# Swapping side chains on a minibinder for a Sunxiuqinia cupin

The starting design was a 69-residue minibinder with three helices, and it had no well-defined seat on its target, a cupin domain-containing protein from Sunxiuqinia. Nothing here was measured: all structures and effects on binding are predictions.

Target sequence, possibly a single domain of the protein: MKKLFLVIAIAIFLSGCTKAQEIAKVEKTVIVQGTKTWDGTILPLYPQGQPEVTLVKFTIPPHTKLEWHKHTVINVGYMLKGSLSVISEHGDELILNEGDPIIELVNTSHYGENKTDAPVEIMVFYAGVKNEPFTILNED

Starting design: QSNLTPAQERYLRRQARIIARRIRRLQEEAAASGGSGETPEEIRERYLNLMREFFTDDELENIVYFMDQ

Backbone model:
Amino acid sequence: MKKLFLVIAIAIFLSGCTKAQEIAKVEKTVIVQGTKTWDGTILPLYPQGQPEVTLVKFTIPPHTKLEWHKHTVINVGYMLKGSLSVISEHGDELILNEGDPIIELVNTSHYGENKTDAPVEIMVFYAGVKNEPFTILNED
Amino acid sequence: QSNLTPAQERYLRRQARIIARRIRRLQEEAAASGGSGETPEEIRERYLNLMREFFTDDELENIVYFMDQ
Repeated sequence: MKKLFLVIAIAIFLSGCTKAQEIAKVEKTVIVQGTKTWDGTILPLYPQGQPEVTLVKFTIPPHTKLEWHKHTVINVGYMLKGSLSVISEHGDELILNEGDPIIELVNTSHYGENKTDAPVEIMVFYAGVKNEPFTILNED
Repeated sequence: QSNLTPAQERYLRRQARIIARRIRRLQEEAAASGGSGETPEEIRERYLNLMREFFTDDELENIVYFMDQ
């Protein structure tokens, strides 16, 4: 009994040492790469003018439907928390879960909805142009 | 409202018109149907809070100013 526990304790210790050696690596993982938005439309060319990049964190409360809008610039999102539905003017729906990327629609109207009981958090990068707004609310 | 270019002012004035129209529609719908139990001002503040998804605090301040002109 005591000798068996000693052997088990040594084995566990050696396994821990092996894991510690594995942490010495740089790892690169591509989350998303592409030339198309999530509906298959080809991204627009980069605009002329002085770049102005924006990184935003959105917190969307439970059971919240956002307004119809469009973006005029390339924008990419990354889901930090929760589950978000994105609906396009063409009736397409994308469901984003934690860890999912999105190459968002450009010049196509859409809205996001948190249909769940938990908050949504999403980071969004916008590749804009200085002094040029990039979000347009739908008028109707 | 200071330091806006003419293009920035046109943009924010357009957003203010859209937002004001939407708020008015929500207030009218609430009055017609017995509503959510919110006052007209509560409806306005809830909708303006939703607009933080699209606009910075500075932009919203200008939007509110243009709505009230």

Each trial made one or more swaps in the parent, meaning the best design up to that point, and was compared with it.

## Trial 1: Y47F

Binding-wise, the Y47F variant was predicted to be essentially unchanged. Stripped of its hydroxyl, this helix 2 ring lay against the target's E67, but the parent had no reliable placement to compare it with. The swap was not kept.

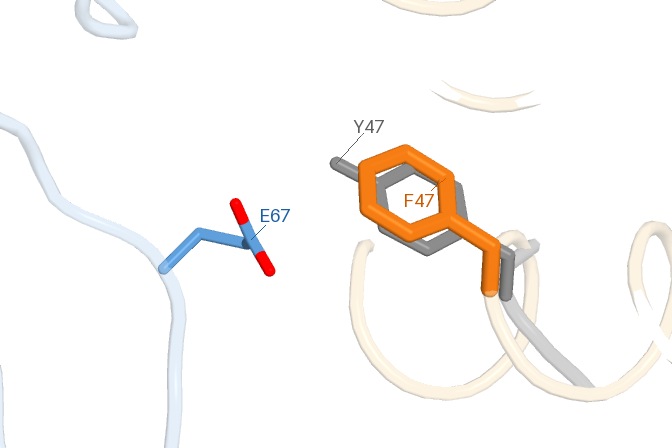
Y47F beside target E67, with the old side chain in gray, the new one in orange and target residues in blue. Only one of the repeated predictions is pictured each time, with dashes for its possible hydrogen bonds; the text follows the consensus of the predictions, so the two can differ.

## Trial 2: I18K

Carrying I18K, the binder formed a modelled interaction that roughly matched the parent's. Neither the hydrophobic isoleucine nor the charged lysine in helix 1 gave a settled complex, so there were no contacts to interpret. The parent stayed.

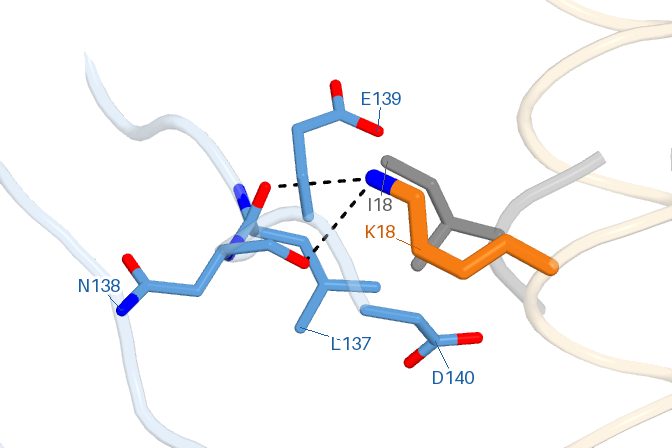
I18K with target L137, N138, E139 and D140.

## Trial 3: E53F

Engineered into the parent, E53F greatly tightened predicted binding. With glutamate at this helix 2 position the binder had lacked a defined orientation; now the phenylalanine nestled against the target's F58, I60 and L66. Those side chains make a greasy patch, costly to cover with a carboxylate and well suited to an aromatic ring, which probably anchored the binder. This became the parent.

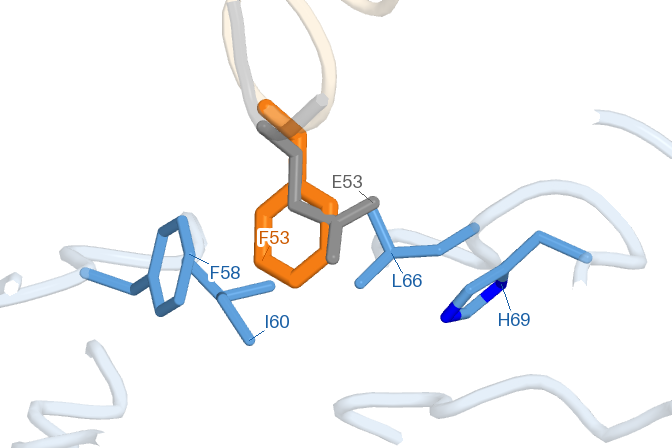
E53F with target F58, I60, L66 and H69.

## Trial 4: E28R/Y65I

Introduced together, E28R/Y65I did not appreciably alter computed binding. Position 28 in helix 1 and position 65 in helix 3 made no lasting contact with the target before or after. A salt bridge from binder R21 to target E139 disappeared at no evident cost. Neither swap was kept.

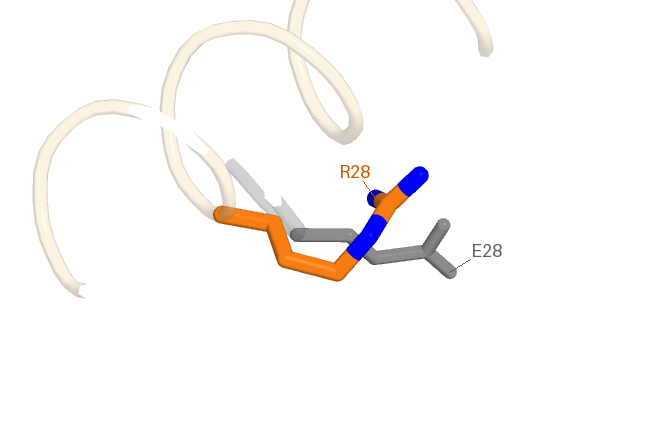
E28R, with no target residue near enough to draw.

## Trial 5: F54H

F54H appeared to improve binding in the model. The phenylalanine, in helix 2, had rested against target E67, H69, T135 and L137. Histidine kept all of that and added hydrogen bonds, from its side chain to the backbone of target E67 and from its own backbone to target T135. Binder L50 also came against target L66.

I would infer that this partly polar site suits a ring that can both pack and hydrogen-bond. The parent now carried E53F/F54H.

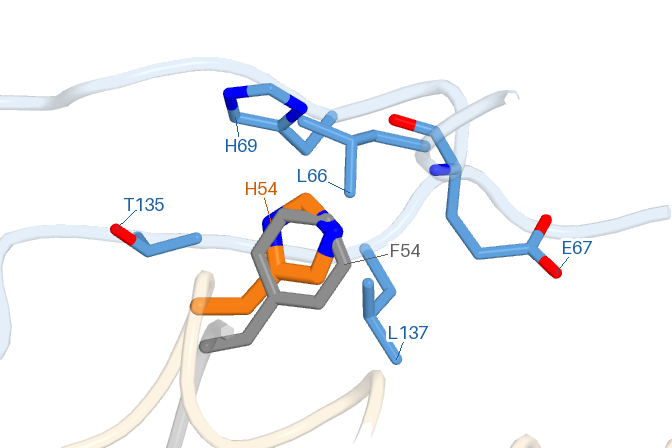
F54H with target L66, E67, H69, T135 and L137.

## Trial 6: R22K

The R22K variant was impaired in predicted binding. From helix 1, the arginine had lain along target E67, formed salt bridges with E67 and D140, and hydrogen-bonded to the backbone of N138. Lysine kept the packing and the salt bridges but missed the hydrogen bond, and binder H54 stopped packing against target E67. Charge alone seemed insufficient, perhaps because lysine lacks arginine's broad spread of donors. Arginine stayed.

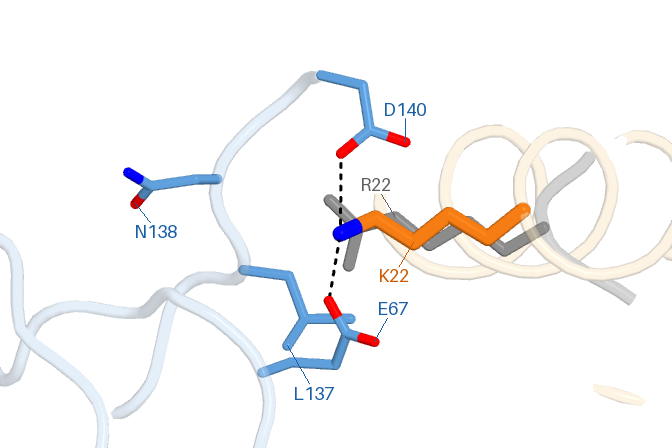
R22K with target E67, L137, N138 and D140.

## Trial 7: R22Y/E59Y

With R22Y/E59Y, the binder's computed interaction was far weaker than the parent's. Y22 still lay on target E67 and bonded to the N138 backbone, but a neutral ring could not make the salt bridges. In helix 3, Y59 settled onto target P133, which the glutamate had only grazed. Binder H54 lost both its packing and its hydrogen bond with target E67.

The missing charge is a plausible culprit, though the two swaps cannot be separated here. Both were dropped.

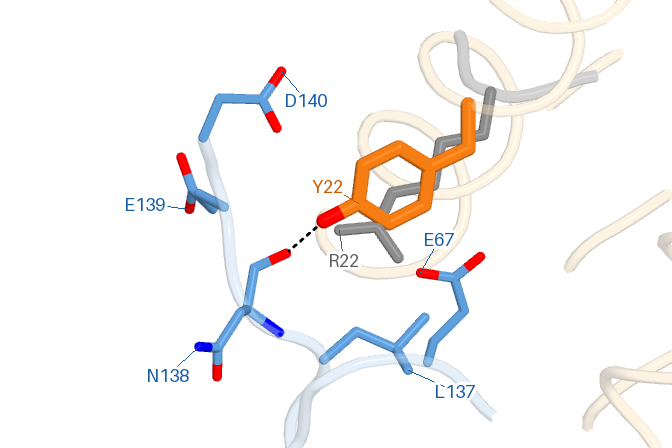
R22Y with target E67, L137, N138, E139 and D140.

## Trial 8: H54S

Built into the parent, H54S loosened predicted binding. Serine merely brushed target T135 and L137, giving up the histidine's hydrogen bonds and its packing on target E67 and H69. Read alongside the earlier phenylalanine, this suggested that the site needs bulk as well as polarity. Histidine was retained.

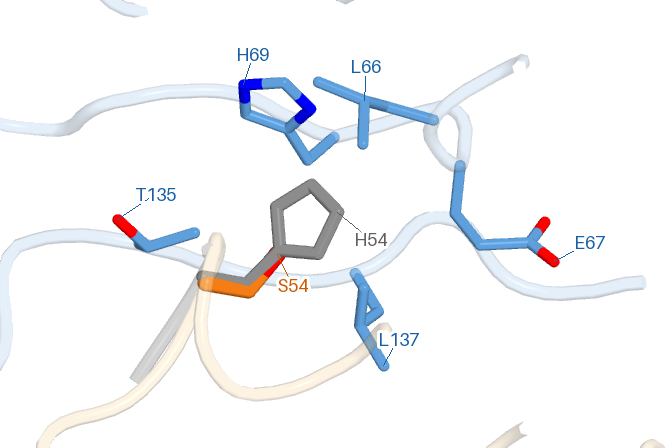
H54S with target L66, E67, H69, T135 and L137.

## Trial 9: F53V

Swapped into the parent, F53V severely impaired modelled binding. Valine still met target F58 and L66 but fell short of I60. The losses spread: binder Q8 and H54 gave up their hydrogen bonds to the backbones of target N131 and E67, and binder R22 its salt bridge to target D140. A small hydrophobe apparently could not fill the patch well enough to hold the rest in register. Phenylalanine stayed.

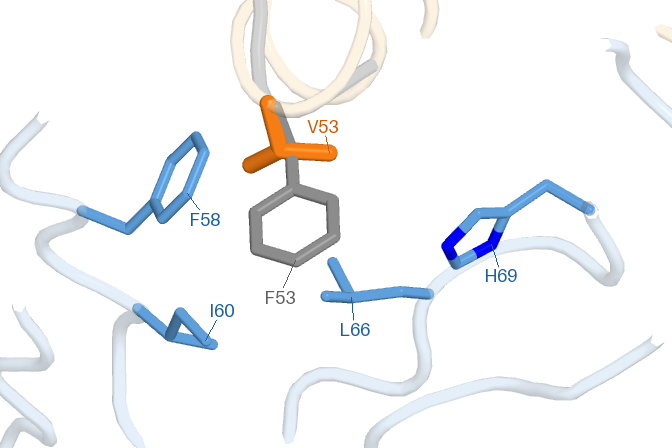
F53V with target F58, I60, L66 and H69.

## Trial 10: I18R

I18R appeared, in the prediction, to weaken binding sharply. Isoleucine had packed against target L137 and E139; arginine stayed on E139 and formed a salt bridge with it, but left L137. Binder Q15 also lost its hydrogen bond to the target's L137 backbone, binder I19 its packing on that leucine, and binder F53 its contact with target I60.

An ion pair was probably poor compensation for the nonpolar packing. The earlier lysine had been tried in a binder with no settled interface to disturb, which may be why it made no difference. The swap was discarded.

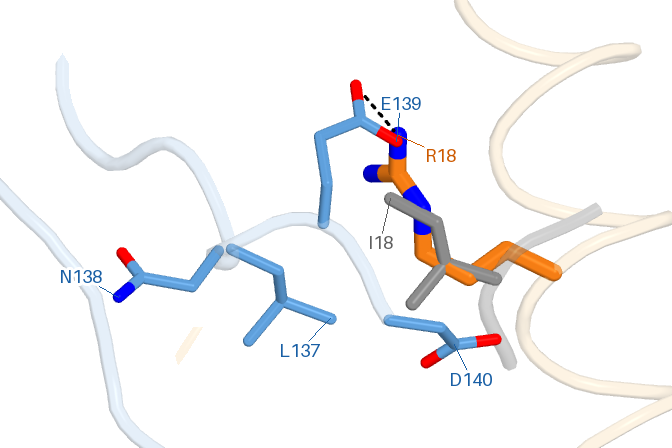
I18R with target L137, N138, E139 and D140.

## Trial 11: R22H

As for binding, the R22H variant was predicted to be impaired. Histidine kept the hydrogen bond to the target's N138 backbone and leaned on D140, but made no salt bridges. Binder R21 gained a hydrogen bond to the target's E139 backbone, while binder Q8 lost its bond to target N131 and binder H54 came away from target E67. A shorter, mostly neutral side chain seemed a poor match for this acidic corner, and the parent stood.

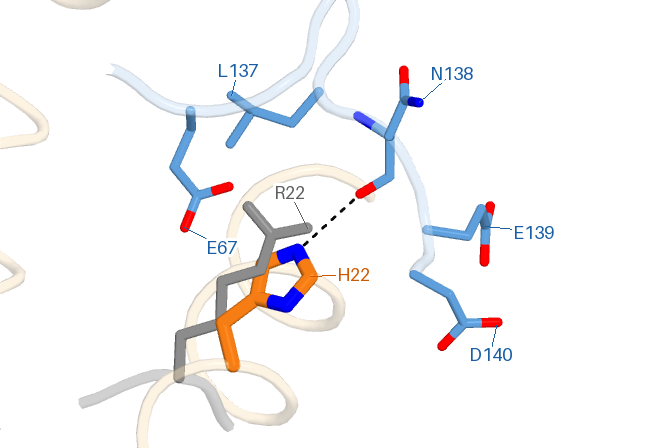
R22H with target E67, L137, N138, E139 and D140.

## Trial 12: R22N

Carrying R22N, the binder was expected to interact more weakly than the parent. Asparagine only skimmed target E67, with none of arginine's salt bridges or hydrogen bonding. Binder R21 again found the target's E139 backbone, and the swap was not kept.

Every variant at position 22 had cost binder H54 its packing on target E67, so arginine may also have helped to position that glutamate.

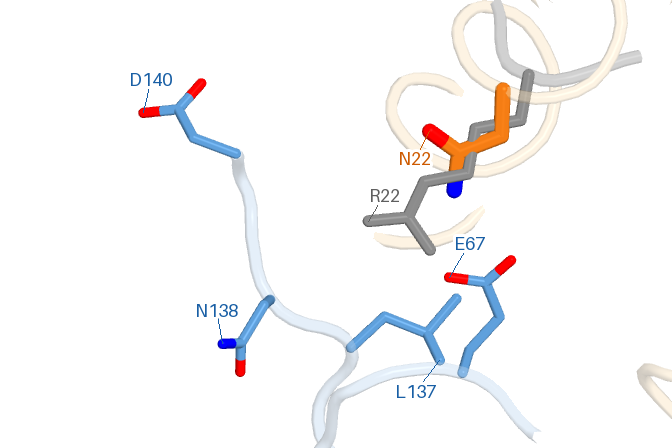
R22N with target E67, L137, N138 and D140.

## Trial 13: Y11A

Engineered into the parent, Y11A roughly preserved computed binding. This helix 1 tyrosine had covered target P133 and T135 and hydrogen-bonded to the T135 backbone, whereas alanine made no consistent contact. New contacts may have compensated: binder R14 bonded to the target's L137 backbone and packed on E139, and binder T56 met target F134. With no clear gain, tyrosine stayed.

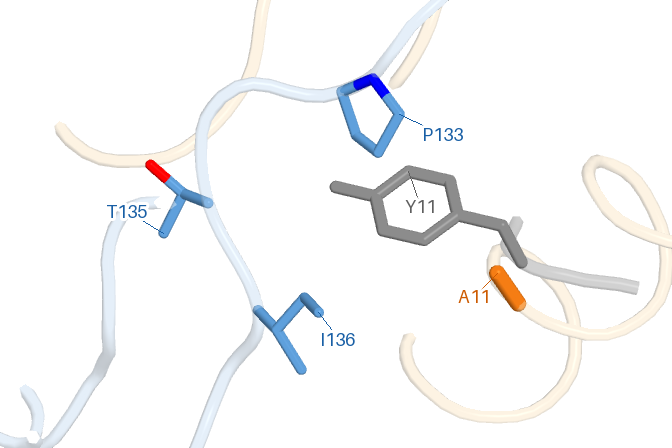
Y11A with target P133, T135 and I136.

## Trial 14: I19V/T56M

Swapped in as a pair, I19V/T56M boosted predicted binding. In helix 1, the shorter valine barely reached target L137, where isoleucine had packed. In the loop after helix 2, threonine had made no stable contact, but methionine stretched across to target T54 and F134. Binder H54 stopped packing on target T135.

A long, flexible hydrophobe reaching new surface is the likelier explanation, but neither swap was tested alone. Both went into the new parent.

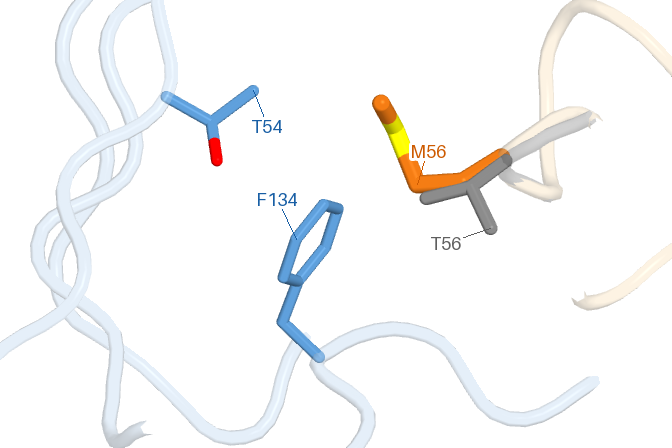
T56M with target T54 and F134.

## Trial 15: E28R

E28R appeared to have no real effect on modelled binding. As before, neither glutamate nor arginine engaged the target from this part of helix 1, so the reversed charge presumably had nothing to act on. It was not carried forward.

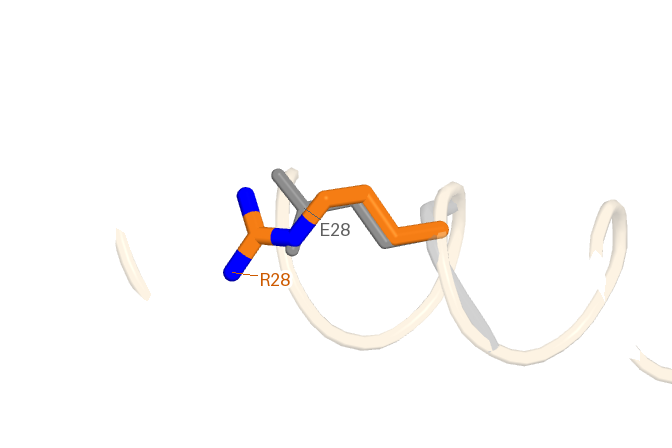
E28R, with no target residue within drawing range.

## Trial 16: Y47N

In predicted binding, the Y47N variant was impaired. The tyrosine in helix 2 had both packed against target E67 and hydrogen-bonded to it; asparagine, probably too short, did neither. Binder M51 moved onto target E67, but binder L50 lost target L66. The earlier tolerance of phenylalanine came before the binder had settled, so the hydroxyl's own worth remained unclear. Tyrosine was kept.

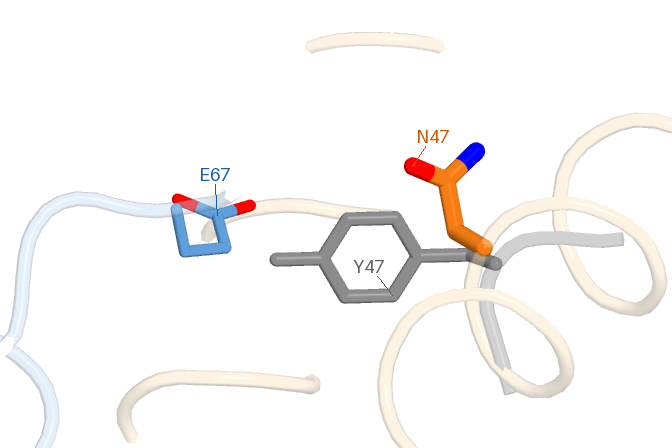
Y47N beside target E67.

## Trial 17: R17K/Y47N

Carrying R17K/Y47N, the binder made a weaker computed interaction than the parent. Position 17 in helix 1 stayed clear of the target with either side chain, and N47 only grazed target E67. Binder M51 again met that glutamate and binder L50 again left target L66, while binder H54 regained packing on target T135. Since Y47N alone had behaved similarly, it probably accounted for the decline. Neither swap was adopted.

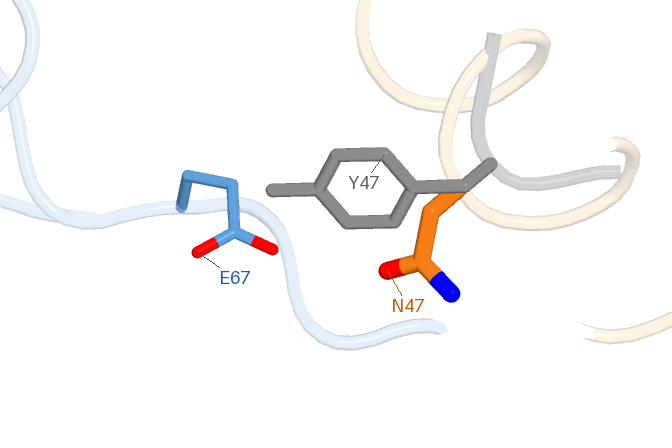
Y47N, from the R17K/Y47N pair, beside target E67.

## The final design

The best design was I19V/E53F/F54H/T56M, from trial 14. It was predicted to bind far better than the start, through a confidently modelled interface.

Final sequence: QSNLTPAQERYLRRQARIVARRIRRLQEEAAASGGSGETPEEIRERYLNLMRFHFMDDELENIVYFMDQ

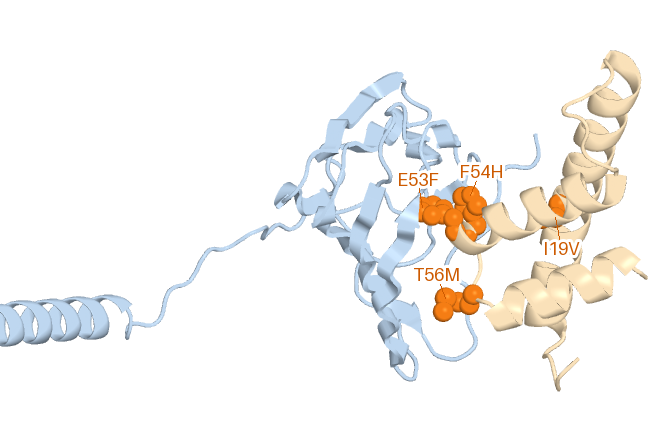
The whole final complex, with the target in pale blue, the binder in pale orange and side chains that differ from the start as orange spheres.

## What this target wants

The predictions favor a large aromatic side chain at binder position 53, covering target F58, I60 and L66, with binder L50 alongside. At binder position 54 they favor histidine, which packs among target E67, H69 and L137 while hydrogen-bonding to the E67 backbone. Target E67 also draws on a salt bridge from binder R22 and on the ring and hydroxyl of binder Y47.

Along the target's C-terminal stretch, they favor a hydrophobe at binder position 18 against L137, which binder F55 also touches. Binder Q8 and Q15 hydrogen-bond to the backbone there, and binder R14 pairs with target E139. Methionine at binder position 56 covers target T54 and F134, though its predicted benefit was seen only together with I19V. Binder Y11 looked dispensable despite its contacts, and binder position 28 was indifferent to charge reversal.

The predictions argue against a charged or small residue at binder position 53, short polar ones at 47 and 54, arginine at 18, and replacing R22, even with lysine.